User: Which surface does this nanobody cover on translation initiation factor 1A from Candidatus Pacearchaeota archaeon?

Target: MKKPVKKKQYGHHRGERPREGDGPVRVKKPREGEFVGLIVQRYGGNRMEVQCNDGKVRNGRVPGRYRRKLWLRPGDFVIVVPWEDNDEKADVVFKYQKNQKNALKKAGLVNDEMVSGF

Starting binder: QVQLVESGGGLVQAGGSLRLSCAVSGRTSDILAVGWFRQAPGKEREFVAGILWIGGASYVADSAKGRFTISRDNAKNSVYLQMDSLKPEDTALYYCAARERPRTPGEDYRRTPIYWGQGTQVTVSS

A model of the two together, with the target as the first chain:
Amino acid sequence: MKKPVKKKQYGHHRGERPREGDGPVRVKKPREGEFVGLIVQRYGGNRMEVQCNDGKVRNGRVPGRYRRKLWLRPGDFVIVVPWEDNDEKADVVFKYQKNQKNALKKAGLVNDEMVSGF
Amino acid sequence: QVQLVESGGGLVQAGGSLRLSCAVSGRTSDILAVGWFRQAPGKEREFVAGILWIGGASYVADSAKGRFTISRDNAKNSVYLQMDSLKPEDTALYYCAARERPRTPGEDYRRTPIYWGQGTQVTVSS
């Protein structure tokens, strides 16, 4: 099991940080059992199709505690937590900003097949 | 089955523009993504750009970012590659490709079939 290494906090407590592209990649990483996903389309009813970085397509939803914070559109990158008893379904628990796509790719969290569909 | 027909290739001067078209027919409801690949002489075929069929999210390879744009016309079931600021190194045979959607939830979308067009030649002269 790979432990995440966190040298500095993100947010308002960060001091000097490496320049973009020159230092450590600074994106929120999924915990064990979580995946990065790409929103392909919305199904309605707070459900959506998510292409995940493990190669699986899951039926995602936003849990009630996140609804007012997660406004998801096709093309957004997210973190999903698969349901324990149904790996075809997952909760969406975090949305990346659009300017983080390159950082996600450099961190190995997003692969070419996921974003291209190939 | 899905059929793909490319058009729009040709000879153009460096700095010029071309628009490639891919007409998609057959079982289009089964398509996950449509994309463009290219193969220059003596090189491996490489990804250029792709667009997710339903949601329309798109991705352009780094070598073409800022110069190429991919789009879809839903009414015509066609996908376009707008190529601007063309360079001699863009010279290649350009292929349209379509990735089939997984049939079973939880299936690996990276293992579904890919359909290929015949290709259209793009030649960029100095």

Reply: It covers a face of strands and the neighboring C-terminal tail. Numbered sequentially along each chain, without an antibody scheme, CDR3 runs beside target Gly55 to Val57, and CDR2 meets target Val40 and Gln41. Binder Ala33, Phe37, Phe47, Ala97, Arg99 and Ile114 surround the target's last residue, Phe118. Every structure, gain, loss and tie here is computed rather than measured.

User: How would p.Arg99Ile, p.Glu107Phe and p.Ile114Leu together change the binder's engagement?

Reply: They greatly weaken predicted engagement. Among these CDR3 residues, Arg99 hydrogen-bonds to the backbone of target Gly117 and Phe118, Ile114 rests against Phe118, and Glu107 only grazes the target. The candidate cannot be placed reliably. Losing the arginine's bonds may matter, but no swap is isolated.

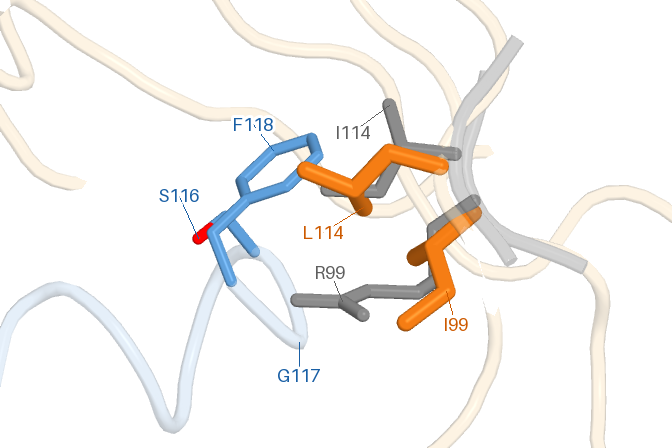
The p.Arg99Ile and p.Ile114Leu swaps near target Ser116, Gly117 and Phe118, with old side chains gray, new ones orange and target residues blue. In every panel, a dashed line is a polar contact in that particular model; a bond that most other predictions lack is treated as absent in the text.

User: Evaluate p.Tyr109Leu against the working design.

Reply: It probably underperforms the working design, still the starting sequence. In CDR3, Tyr109 lies against target Gln51, Gly55, Lys56, Val57 and Met114, and hydrogen-bonds to the Cys52 and Gly55 backbones. Leucine, shorter and without a polar tip, merely skims this patch, which likely explains the loss.

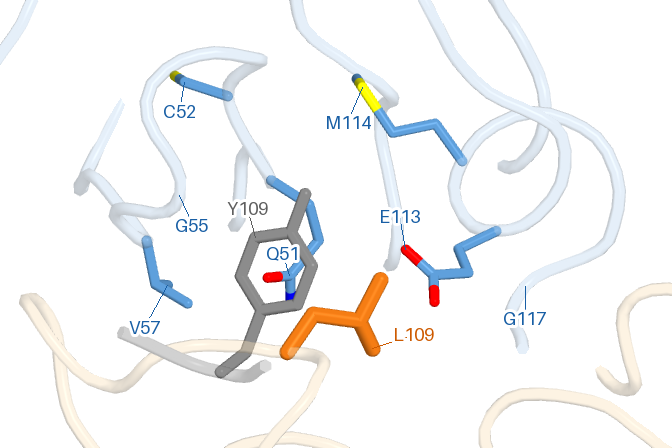
The p.Tyr109Leu swap beside target Gln51, Cys52, Gly55 and Val57.

User: Will p.Gly106Ile let the binder engage more strongly?

Reply: No, far less strongly, by prediction. Gly106 in CDR3 pairs backbone to backbone with target Val57, and with isoleucine no dependable binding arrangement emerges. A branched side chain may crowd the strand or prevent a bend that glycine allows.

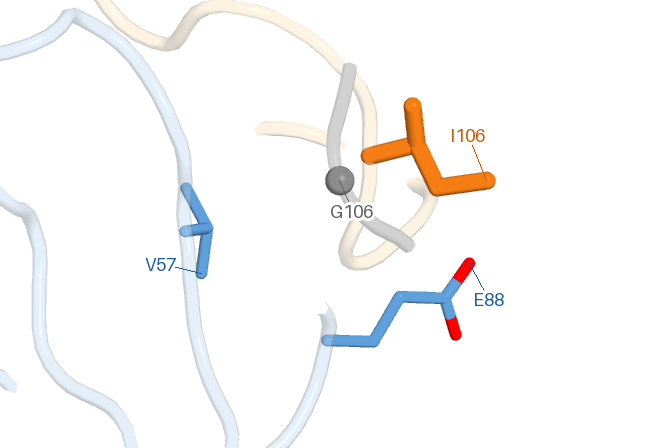
The p.Gly106Ile swap with target Val57 and Glu88.

User: Should I prioritize p.Asp108Pro when choosing which binders to make?

Reply: No, deprioritize it; predicted binding falls. Binder Asp108 sits against target Gly55. Proline hardly reaches it, and binder Arg110 loses its packing there too. Proline's rigid ring may distort this stretch of CDR3.

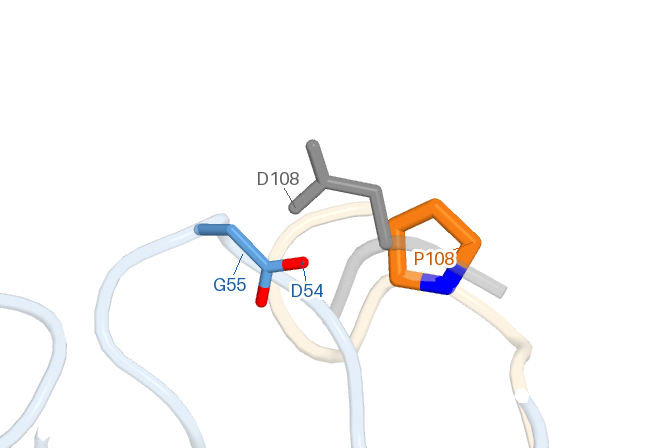
The p.Asp108Pro swap next to target Asp54 and Gly55.

User: Will the target be bound less tightly after p.Val34Thr?

Reply: Yes, less tightly in the model. Valine and threonine at this CDR1 position both just brush target Phe118, so the contacts do not explain the drop.

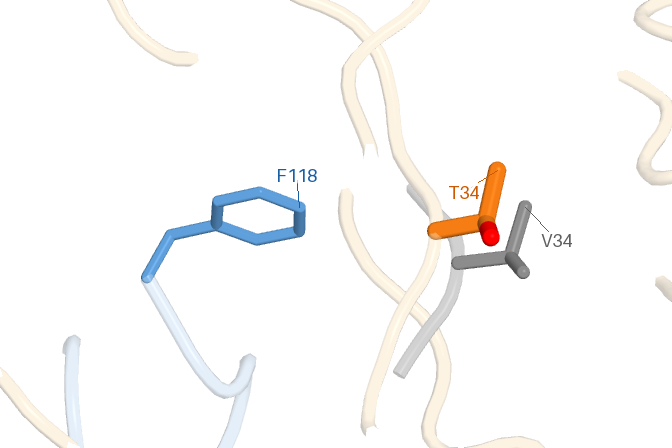
The p.Val34Thr swap near target Phe118.

User: Can the p.Gly55Gln candidate out-bind the working design?

Reply: Yes, it is predicted to. The binder's Gly55, in CDR2, scarcely meets target Val40 and Pro74, whereas glutamine settles against both and against target Gly75. Binder Leu52 also gains contact with target Val115. Covering this surface apparently outweighs the lost hydrogen bonds from binder Tyr59 to target Lys105 and binder Arg99 to target Phe118. This becomes the working design.

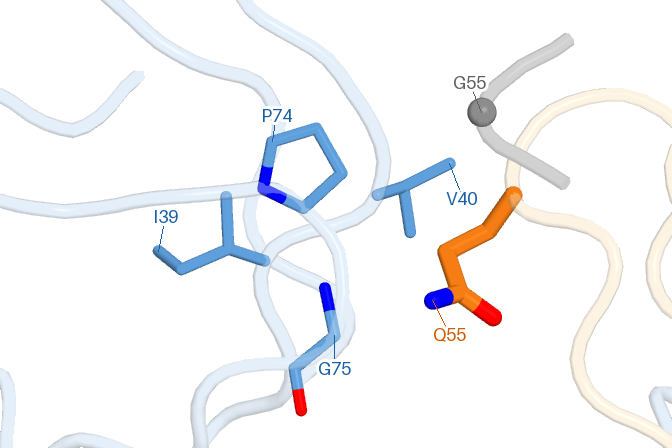
The p.Gly55Gln swap with target Ile39, Val40, Pro74 and Gly75.

User: How would p.Ala57Leu change engagement?

Reply: It leaves predicted engagement about unchanged. In CDR2, Ala57 grazes target Val115, while leucine reaches the hydrophobic target residues Leu38 and Phe77. Binder Gly106 and Glu107 gain backbone bonds to target Val57, but binder Pro105 leaves target Glu88. The added contacts bring no clear benefit, and the working design keeps alanine.

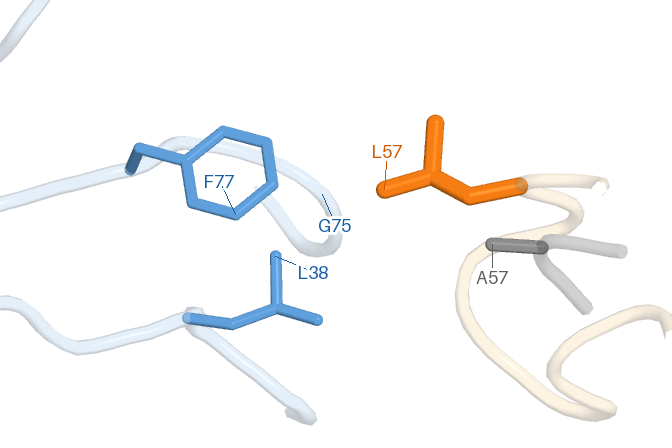
The p.Ala57Leu swap beside target Leu38, Gly75 and Phe77.

User: Evaluate p.Leu32Phe, p.Leu52Arg and p.Asp108Ser as one candidate.

Reply: It probably underperforms the working design by a wide margin. In CDR1, Phe32 leans on target Val40 and Gln51, where leucine made little contact. In CDR2, Arg52 trades packing on target Val115 for hydrogen bonds to target Gln51 and the Met114 backbone. Binder Ser108 bonds to the target Gly55 backbone that aspartate rested against. Meanwhile, binder Phe47 loses target Phe118 and binder Tyr109 loses target Met114. A charge in a nonpolar spot may unsettle the tail, though the three effects cannot be separated.

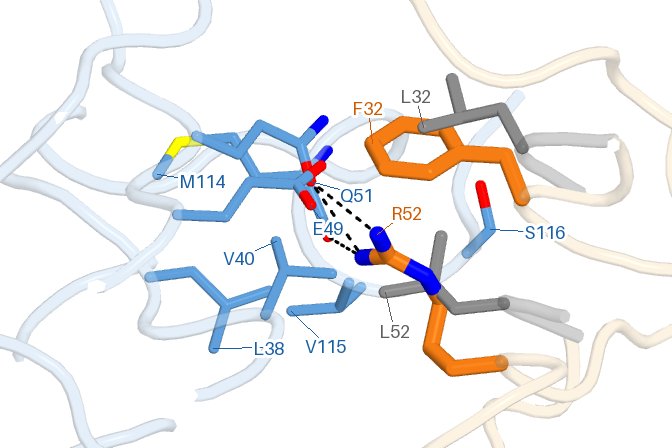
The p.Leu52Arg and p.Leu32Phe swaps among target Val40, Gln51, Met114 and Val115.

User: Will p.Tyr59Gln let the binder engage more strongly?

Reply: Yes, stronger engagement is expected. In the working design, CDR2's Tyr59 hydrogen-bonds to target Asp112 and lies against it, Val115 and Ser116. Glutamine keeps touching Asp112 and bonds to target Lys105. Binder Leu52 takes over from Phe47 on target Ser116, and binder Ala57 closes on target Val115. The slimmer polar side chain may let CDR2 fit this helical surface better. The swap is carried forward.

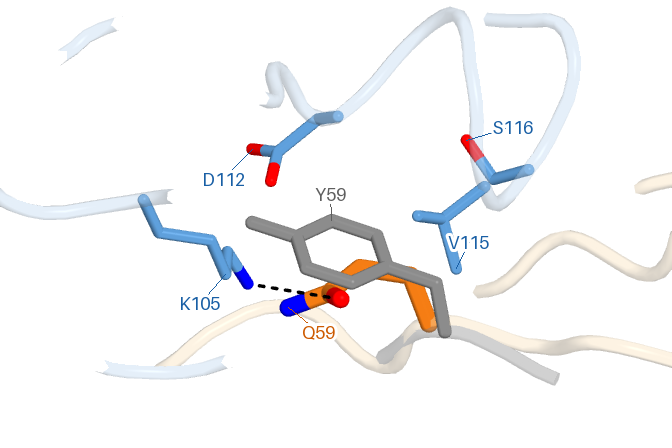
The p.Tyr59Gln swap with target Lys105, Asp112, Val115 and Ser116.

User: Should I prioritize a candidate combining p.Ala57Leu, p.Arg99Lys and p.Thr104Lys?

Reply: Yes, prioritize it; computed binding rises. Binder Leu57 exchanges alanine's contact with target Val115 for Leu38 and Phe77. Binder Lys99 keeps arginine's contacts with target Gly117 and Phe118 and adds a salt bridge to target Glu113. In CDR3, Lys104 brushes target Tyr43, where threonine had no lasting contact, and binder Pro105 shifts from target Glu88 to Tyr43, Arg58 and Asn59. Charge pairing and nonpolar packing could both help, but Leu57 alone only tied earlier, and no single swap can take the credit. All three enter the working design.

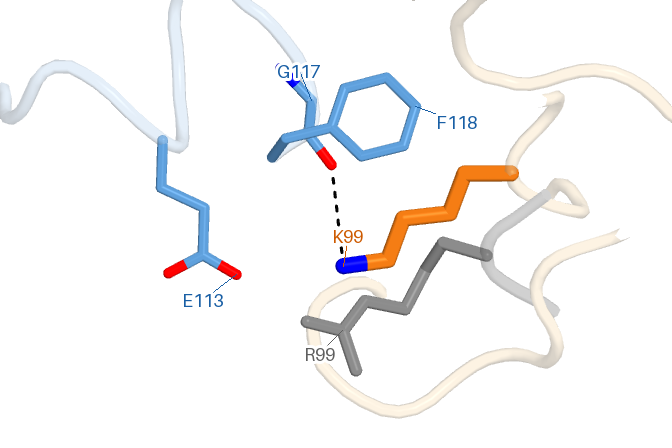
The p.Arg99Lys swap near target Glu113, Gly117 and Phe118.

User: Will the target be bound less tightly after p.Gly50Leu?

Reply: Yes, much less tightly, by prediction. Gly50 in CDR2 lightly touches target Ser116 and Phe118. Leucine presses on Ser116, and although CDR1 gains contacts, binder Phe47 loses target Phe118 and binder Gln55 loses target Val40 and Gly75. The bulk probably takes space the tail needs.

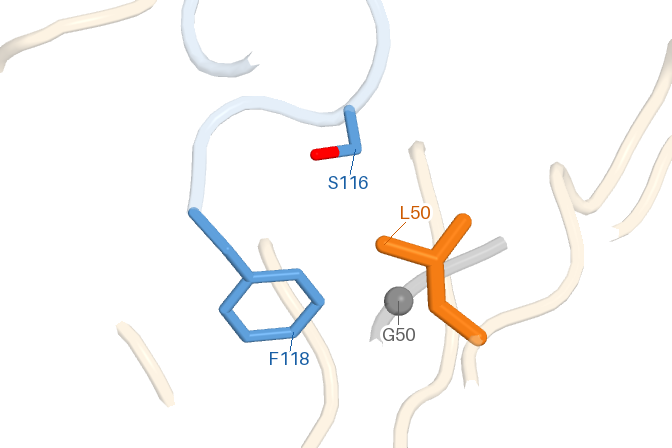
The p.Gly50Leu swap beside target Ser116 and Phe118.

User: Can the p.Gln59Tyr candidate out-bind the working design?

Reply: No, its predicted binding falls short. Tyrosine keeps glutamine's bond to target Lys105, bonds to Asp112 as well, and covers target Val115 and Ser116. However, binder Leu52 loses target Ser116, binder Leu57 loses target Leu38, and binder Lys99 loses its salt bridge. The ring seems to gain contacts at its neighbors' expense.

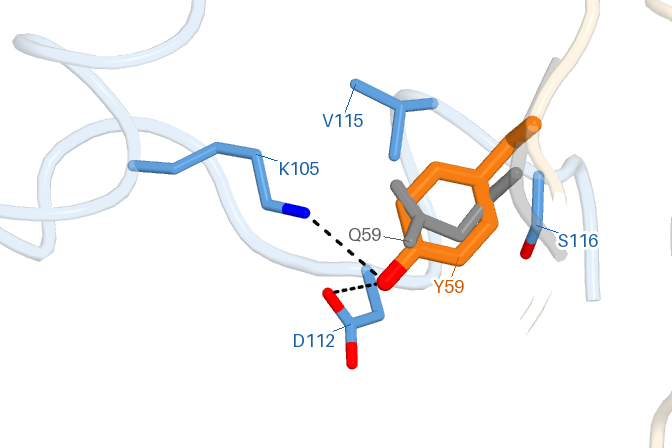
The p.Gln59Tyr swap with target Lys105, Asp112, Val115 and Ser116.

User: How would p.Ile51Arg change engagement?

Reply: It sharply weakens modelled engagement. Ile51 in CDR2 only grazes target Ser116, and arginine finds no stable partner on the target. Binder Tyr109 also loses packing on target Cys52 and Val57. This isoleucine usually faces a nanobody's core, so a charge here may disturb the fold.

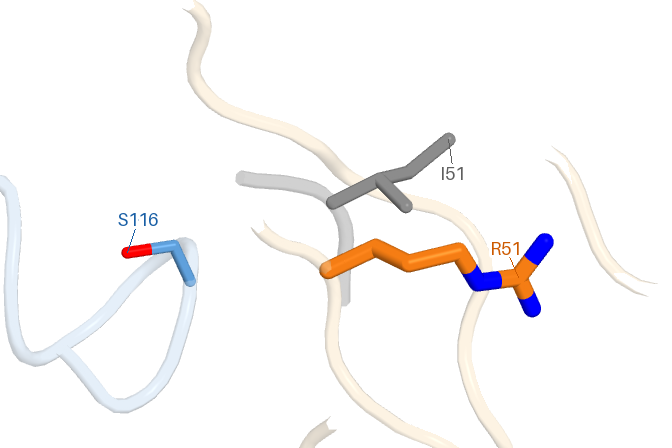
The p.Ile51Arg swap near target Ser116.

User: Evaluate p.Gly35Leu, p.Leu57Val and p.Tyr109Asp together.

Reply: They probably underperform the working design badly. Beforehand, Gly35 in CDR1 brushes target Phe118, binder Leu57 meets target Leu38 and Phe77, and binder Tyr109 spans the patch around target Cys52. The candidate has no trustworthy bound structure. Crowding, shorter reach, or a negative charge near target Glu113 could each contribute.

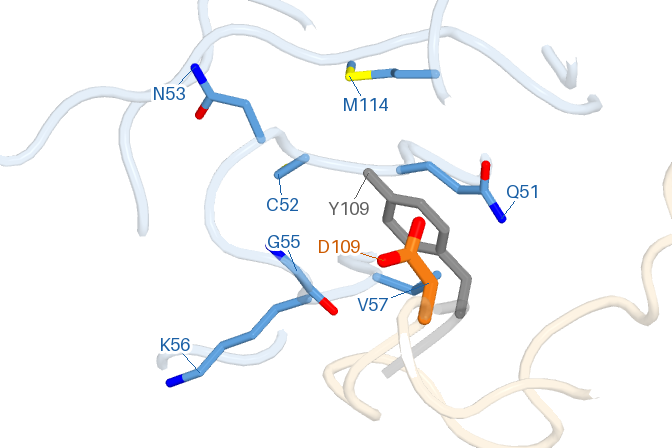
The p.Tyr109Asp swap among target Gln51, Cys52, Gly55 and Val57.

User: Will p.Tyr109Arg let the binder engage more strongly?

Reply: No, about as strongly in the prediction. Arginine keeps tyrosine's bonds to the target Cys52 and Gly55 backbones but gives up much of its packing. It forms a salt bridge with target Glu113 while binder Lys99 loses its own, so gains and losses plausibly cancel. Tyrosine stays.

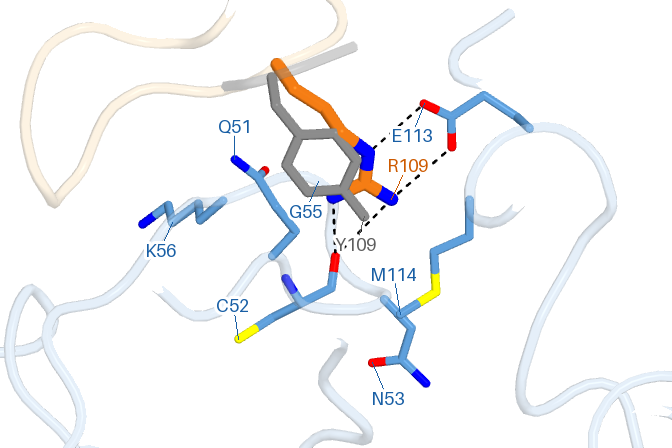
The p.Tyr109Arg swap beside target Cys52, Gly55 and Glu113.

User: Which design is best overall, and what does this target want?

Reply: The best carries p.Gly55Gln, p.Ala57Leu, p.Tyr59Gln, p.Arg99Lys and p.Thr104Lys. It is predicted to be far better than the start, with a confidently modelled interface.

Its sequence: QVQLVESGGGLVQAGGSLRLSCAVSGRTSDILAVGWFRQAPGKEREFVAGILWIQGLSQVADSAKGRFTISRDNAKNSVYLQMDSLKPEDTALYYCAAKERPRKPGEDYRRTPIYWGQGTQVTVSS

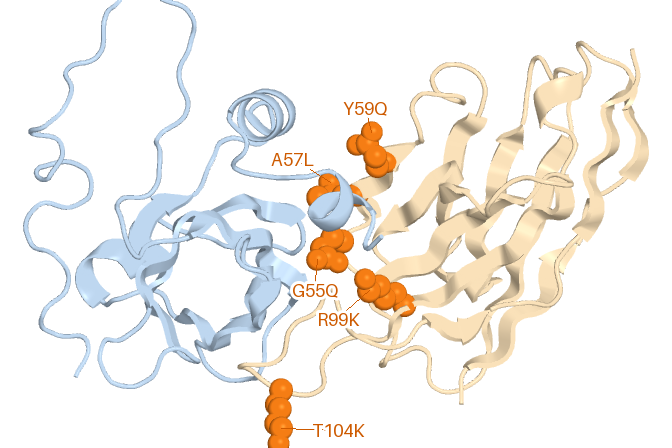
The whole final complex, with the target pale blue, the binder pale orange and side chains that differ from the start as orange spheres.

The predictions favor a nonpolar pocket for target Phe118, built from binder Ala33, Phe37, Phe47, Ala97 and Ile114, with Gly50 leaving room and a long, positive side chain at 99. Along the target's strands, they favor binder Gly106 and Asp108, and a long hydrogen-bond donor at 109, tyrosine or arginine, that reaches the target Cys52 backbone. In CDR2, they prefer glutamine at 55, covering target Val40 and Pro74, and at 59, reaching target Lys105, while leucine at 57 is compatible with target Leu38 and Phe77.

They disfavor bulk at binder positions 50 and 106, proline at 108, leucine at 109, threonine at 34 and arginine at 51. Added contacts are no guarantee of better predicted binding, especially when they displace existing ones around the target's tail.